The target is a helix-turn-helix domain-containing protein from Stenotrophomonas, and the sequence shown may be just one domain of it. The binder is a minibinder of 66 residues.

Target sequence: MPQPKTPATVYGKRLRSARVAKGWTQAQLAERIGMVDSVSGATRVSRYETGTHDPDPATAEALAEALGLPVAYFHATSDVLAEIILVVSQLPASKQRAALERIRELSPKKKEGMTQWD

Starting binder: SYAERVEELKELLAEEKQLLADAKKELASGKGSKEEREDIAGAIINYINLIDLIIKEIEELEKRMQ

The two are predicted to dock like this:
């Protein structure tokens, strides 16, 4: 059973960053999602952050809600993508559509310069 | 019982101390990208905090056992 130090996962990295940005300990995050035993809860969060264990979907949703972030944020493979998800997720739907149109102008679909969608 | 809980916590403490030692050794090796080393440093901080939490819980339970 291979249990050396576990490599960081994208999910675990995003979870740790979001928790630290809130100024919360692992125990405090666990408490926020209803884990009543401080040591057990902190241990679970620690294992999620190191990638030793994956949270089940209900737990992942609770973590995202407690941190005020969309679930997709935790799966963004680059820091820039994570920030795009965060910023866009907080826009009303009309501005999300406008943002998408602007992003598509950057698309290499045409390969040369930016063109306006027809 | 309190005594059974203390024994469980001592086992968990030993596991966390091993994780901390492994992380310190990896960081000291100088291997990995800057990002990878920063991730290890963050994990070290969290292992230390969890170890402290476990120690405090053990001490509290031992007080209650008289």
């Amino acid at each position: 059973m291979p249990q050396p130090k576990t490599p960081a996962t994208v999910y675990g990295k995003r979870l740790r960053s979001a928790r630290v940005a809130k100024g919360w300990t692992q125990a405090q995050l666990a408490e926020r999602i209803g884990m009543v035993d401080s040591v057990s809860g902190a241990t679970r969060v620690s294992r999620y952050e190191t990638g030793t264990h994956d949270p089940d979907p209900a737990t992942a949703e609770a973590l995202a809600e407690a941190l005020g972030l969309p679930v997709a944020y935790f799966h963004a493979t680059s820091d820039v993508l994570a920030e795009i998800i965060l910023v866009v997720s907080q826009l009303p739907a009309s501005k999300q559509r406008a943002a998408l149109e602007r992003i598509r102008e950057l698309s290499p679909k045409k390969k040369e310069g930016m063109t306006q969608w027809d | 019982s309190y005594a059974e809980r203390v024994e469980e916590l001592k086992e968990l403490l030993a596991e966390e101390k091993q994780l901390l030692a492994d992380a310190k050794k990896e960081l000291a090796s100088g291997k990995g990208s800057k990002e990878e080393r920063e991730d290890i440093a963050g994990a070290i901080i969290n292992y230390i905090n969890l170890i402290d939490l476990i120690i405090k819980e053990i001490e509290e339970l031992e007080k209650r056992m008289q």

The site spans the target's helices and nearby loops. It includes basic residues (K5, K13, R16, R19, R47), acidic ones (D37, E49) and a stretch of small, uncharged side chains (S38, V39, A42, T43). The binder meets it with helices 1 and 2. All structures and binding outcomes here come from computation, and none has been measured.

## Variant 1: L53F

What happens when L53F puts an aromatic ring in place of a leucine on the binder's helix 2?

Result: The substitution is predicted to be very harmful. Binder L53 rests against target V39, whereas the phenylalanine variant cannot be placed on the target with confidence. The ring may be too bulky for this spot. The starting design remains the current lead.

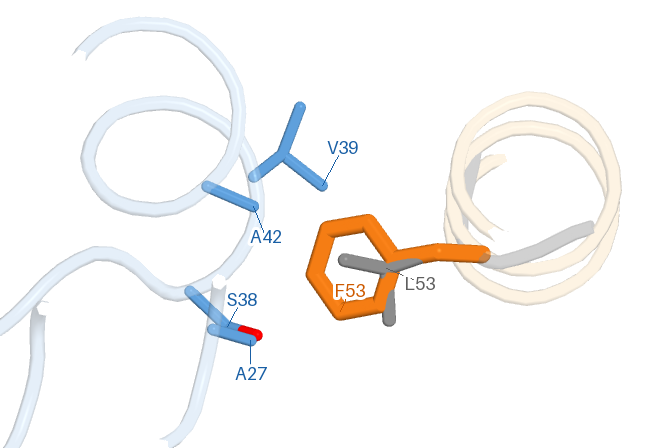
L53F, overlaid on the earlier design's pose near target S38, V39 and A42, with the old side chain gray, the new one orange and target residues blue. Dashes in these pictures mark polar contacts in a single prediction; the text counts only contacts that most of the models share.

## Variant 2: D39F

How does the binder fare when D39F trades an acid on helix 2 for an aromatic ring?

Result: D39F is expected to help, and this variant becomes the current lead. The aspartate makes a backbone hydrogen bond to target R16. Phenylalanine keeps that bond and also lies against target A8 and R16, plausibly because a flat ring suits arginine's long side chain. Elsewhere, binder L53 gains contact with target S38, and binder N46 loses a hydrogen bond to target E49.

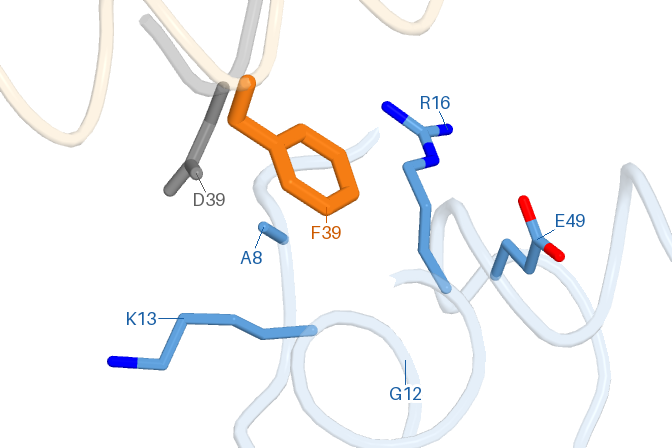
D39F with target A8, K13 and R16.

## Variant 3: L50Y

What does L50Y, a tyrosine for a leucine on helix 2, do to predicted binding?

Result: It is expected to hurt badly and is set aside. Binder L50 sits against target A42 and T43, but with tyrosine no reliable binding arrangement emerges. A long, rigid ring probably cannot fit where leucine does.

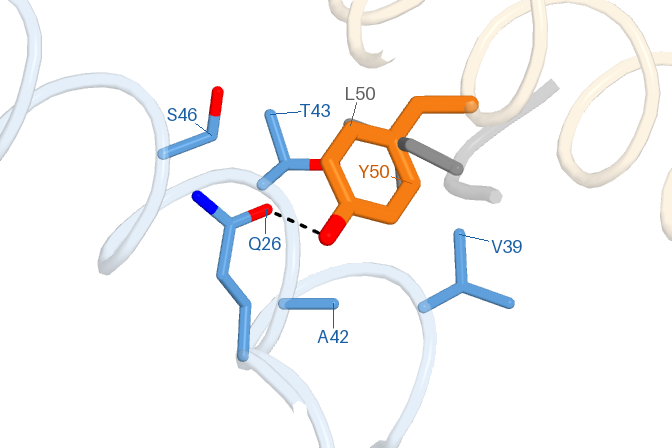
L50Y with target V39, A42 and T43.

## Variant 4: L50T

And if L50T places a small, polar threonine at the same position?

Result: This is predicted to be very harmful too, so leucine stays. Threonine only grazes target Q26, A42 and T43, suggesting that it is too short to fill leucine's space. Around target V39, binder L9 and I54 gain contact while binder E57 loses it.

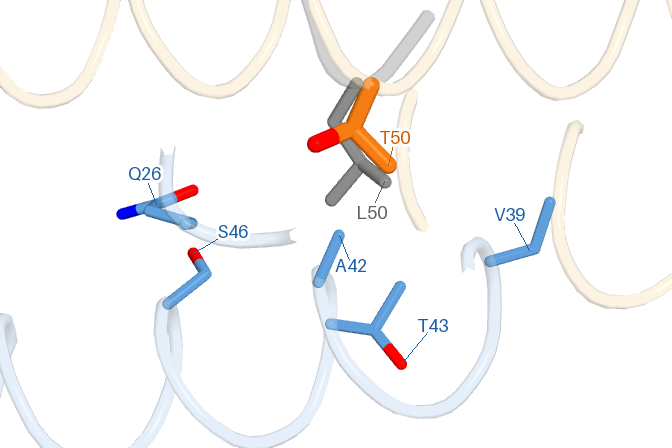
L50T with target Q26, A42 and T43.

## Variant 5: F39T

What follows when F39T exchanges the current lead's ring for a threonine?

Result: The prediction is that F39T hurts greatly, and phenylalanine is kept. The close contacts with target A8 and R16 disappear, along with the backbone hydrogen bond to R16. Threonine merely brushes target T6 and R16, and likely offers too little surface to replace the ring.

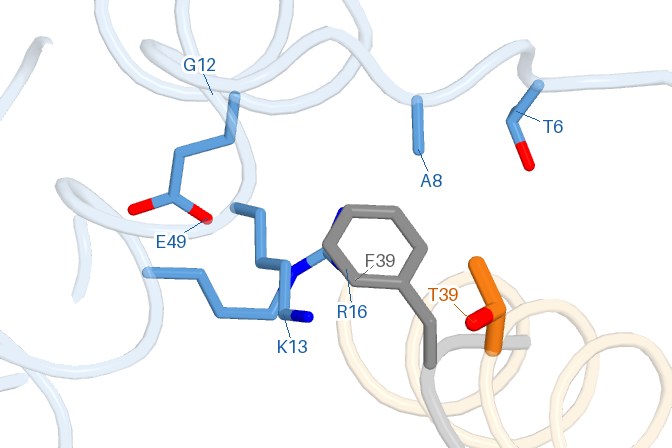
F39T with target T6, A8 and R16.

## Variant 6: N46D

N46D turns an amide on helix 2 into an acid of similar shape; what is the effect?

Result: The substitution is predicted to be helpful and joins D39F in the current lead. Asparagine hydrogen-bonds to target R19 and touches Q26. Aspartate keeps the Q26 contact and forms salt bridges with both target R16 and R19, while binder G42 gains a backbone hydrogen bond to R16. Attraction to the arginines apparently outweighs the like charge of target E49 nearby.

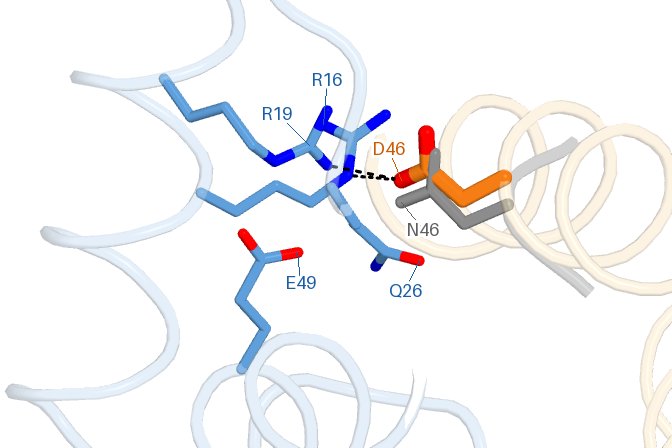
N46D with target R16, R19, Q26 and E49.

## Variant 7: A43V

How does A43V, which enlarges a small nonpolar side chain on helix 2, compare with the current lead?

Result: Valine is expected to help, so the current lead now carries D39F/A43V/N46D. Alanine makes only faint contact with target R16, while valine settles against target T50. Its two extra methyl groups probably fill a gap at the interface.

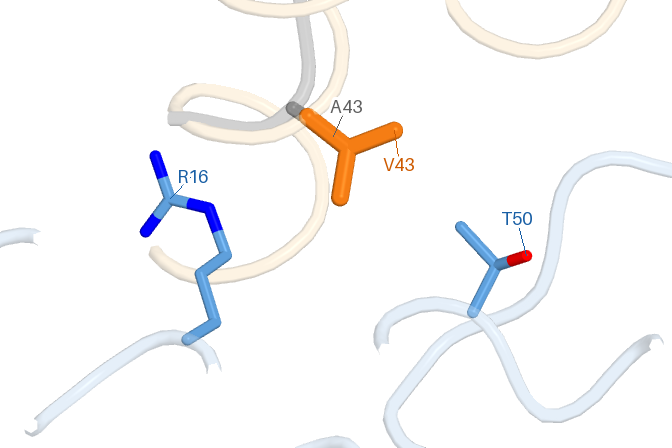
A43V with target R16 and T50.

## Variant 8: F39E

What comes of F39E, which puts a flexible acid at binder position 39?

Result: F39E is predicted to be harmful and is dropped. In the current lead the ring lies along target R16. Glutamate contacts target P7 instead and forms no salt bridge. Binder V43 also shifts its contact from target T50 to R16. Having an arginine nearby does not seem enough to make an acid useful.

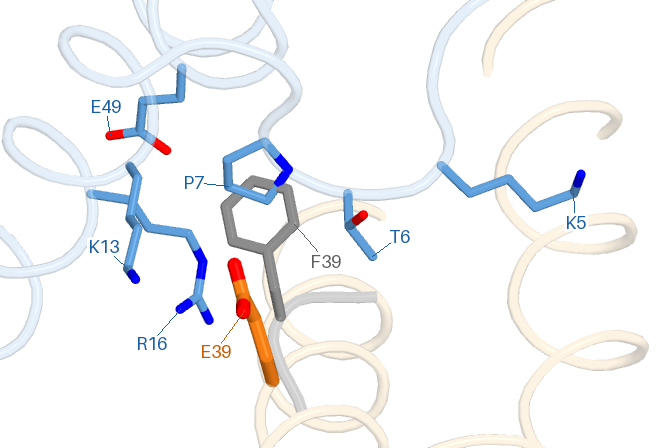
F39E with target P7 and R16.

## Variant 9: D22L

On helix 1, what happens when D22L replaces an acid with a hydrophobic residue?

Result: The change is predicted to be harmless but brings no gain, and the current lead stands. Aspartate skims target Q3, and leucine skims target P4. Neither appears close enough to this loop for its chemistry to matter.

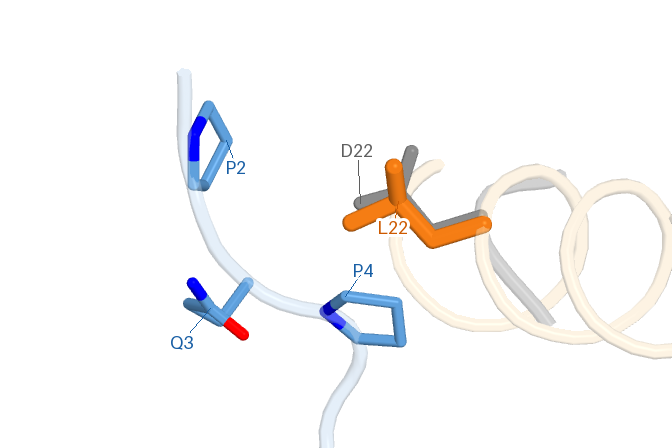
D22L with target Q3 and P4.

## Variant 10: A23Y

What is the effect of A23Y, a large aromatic in place of an alanine on helix 1?

Result: A23Y is expected neither to help nor to hurt, and it is not adopted. Alanine has no consistent contact with the target. Tyrosine reaches target K5, but binder E15 loses its salt bridge with target R47, and the two changes may offset each other.

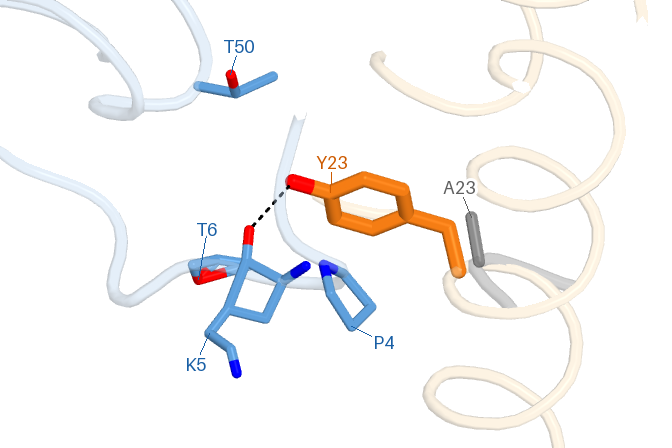
A23Y with target P4, K5 and T6.

## Variant 11: R5K

How does the binder respond to R5K, one basic residue for another early in helix 1?

Result: Lysine is predicted to be harmless, with no advantage, so arginine stays. Binder R5 forms a salt bridge with target D37, whereas lysine finds no lasting partner. That bridge seems to contribute little, as is common for ion pairs exposed to water.

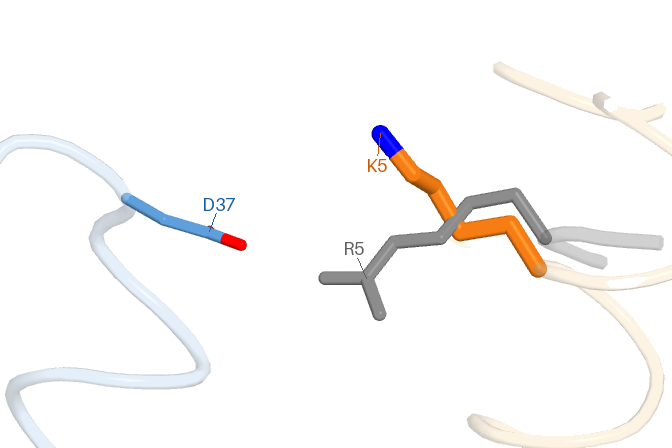
R5K with target D37.

## Variant 12: L12R

What if L12R brings a positive charge to a hydrophobic position on helix 1?

Result: The expected effect is neutral, and the current lead is unchanged. Leucine lightly touches target V39, T43 and R47, and arginine is similarly distant from V39 and T43. Binder I54 gains contact with target V39. Position 12 probably lies too far toward the interface's edge to be selective.

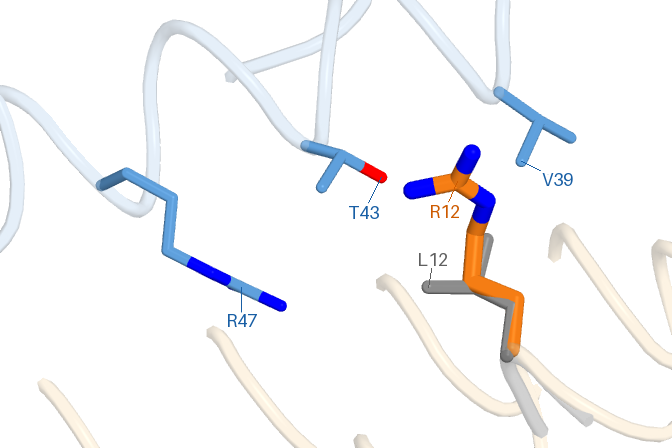
L12R with target V39, T43 and R47.

## Variant 13: L50Q

Back on helix 2, how does L50Q, a polar residue of roughly leucine's size, perform?

Result: A strongly harmful effect is predicted, and leucine is retained. Glutamine keeps leucine's contact with target A42 and even adds a hydrogen bond to target T43, so the contacts alone do not explain the outcome. Burying a polar amide may cost more than the bond returns. Taken with tyrosine and threonine, this suggests that the position needs both leucine's shape and its nonpolar character.

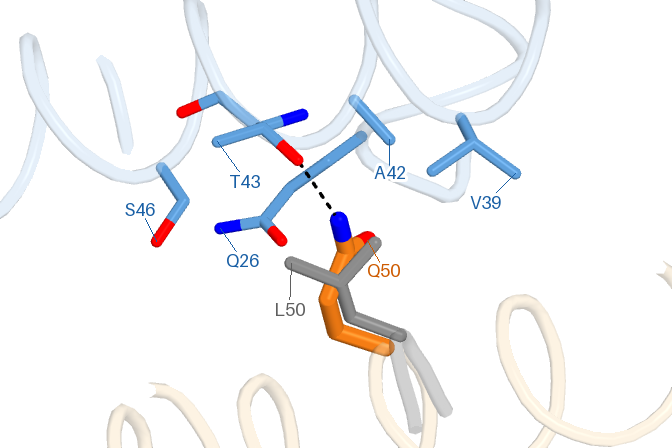
L50Q with target A42 and T43.

## Variant 14: F39S

What does F39S, which leaves a small hydroxyl side chain at binder position 39, do?

Result: Serine is expected to hurt and is not kept. The ring's contact with target R16 gives way to a glancing touch on target T6, and binder V43 loses contact with target T50. Like aspartate, threonine and glutamate, serine lacks the broad nonpolar face that seems to suit this spot.

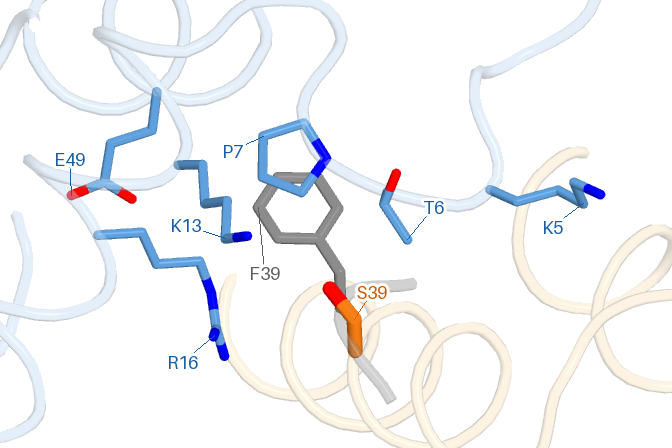
F39S with target T6 and R16.

## Variant 15: V43D

What happens when V43D swaps the helix 2 valine for an acid?

Result: V43D is predicted to be harmful, so valine remains. Aspartate forms a salt bridge with target R16 but gives up valine's contact with target T50. Binder F39 gains a backbone hydrogen bond to R16 as binder G42 loses one. The nonpolar fit seems worth more than another acid for an arginine already paired with binder D46.

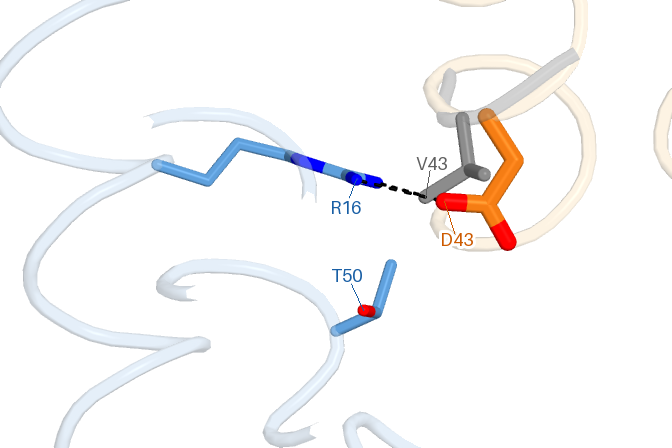
V43D with target R16 and T50.

## Variant 16: D22E

How does D22E, which lengthens an acid on helix 1 by one carbon, affect the design?

Result: It is predicted to be harmless without being helpful, and it is not carried forward. Aspartate's faint contact with target Q3 is lost, and glutamate makes no stable contact of its own. As with leucine, position 22 appears to matter little.

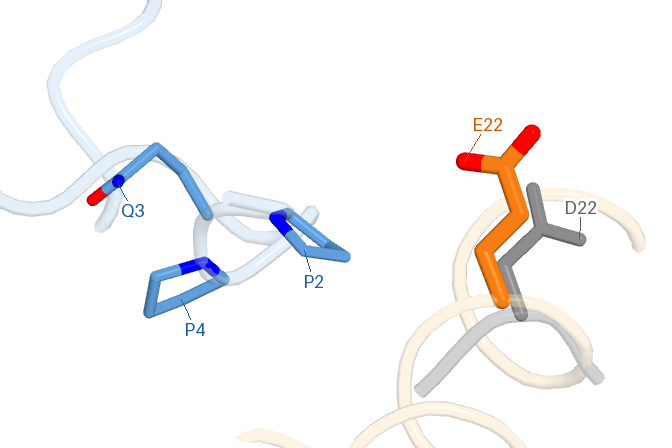
D22E with target Q3 and P4.

## Variant 17: E26R

What follows from E26R, a charge reversal on helix 1?

Result: Little change is expected, and the current lead holds. In that lead, binder E26 only brushes target K5 and T6. Arginine lies against T6 and hydrogen-bonds to it, but contacts with a presumably flexible loop may be worth little.

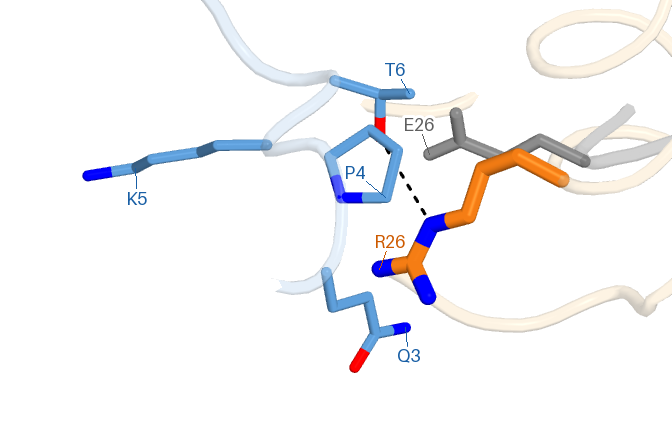
E26R with target K5 and T6.

## The overall best design

The best design is the starting binder with D39F/A43V/N46D, all on helix 2. It is predicted to bind far better than the start, and its interface is modelled with confidence.

Final sequence: SYAERVEELKELLAEEKQLLADAKKELASGKGSKEEREFIAGVIIDYINLIDLIIKEIEELEKRMQ

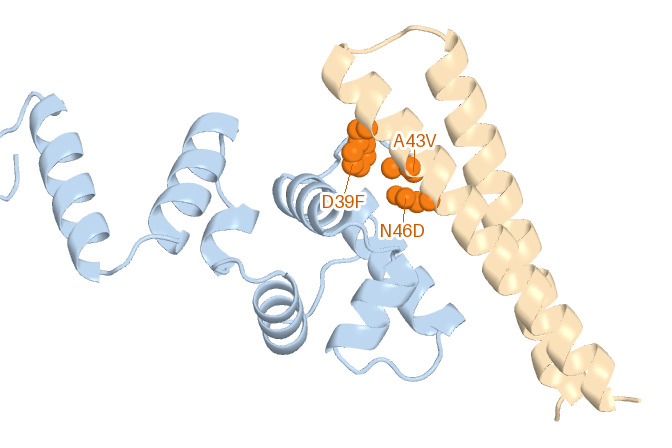
The whole final complex, with the target pale blue, the binder pale orange and the D39F/A43V/N46D side chains as orange spheres.

## What this target wants from a binder

The predictions favor an interface carried by binder positions 39, 43, 46, 50 and 53 on helix 2. They prefer phenylalanine at 39, lying along target R16, and a compact nonpolar valine at 43, against target T50. At 46 they favor aspartate, which pairs with target R16 and R19. Leucine suits both 50, against target A42, and 53, against target S38 and V39.

The same predictions argue against aromatic rings at binder positions 50 and 53, polar residues at 50, small polar or acidic residues at 39, and aspartate at 43. A new hydrogen bond or salt bridge does not make up for a lost nonpolar side chain at 43 or 50. Helix 1 contributes modelled salt bridges with target D37 and R47, but the substitutions tried at its positions 5, 12, 22, 23 and 26 leave predicted binding about the same.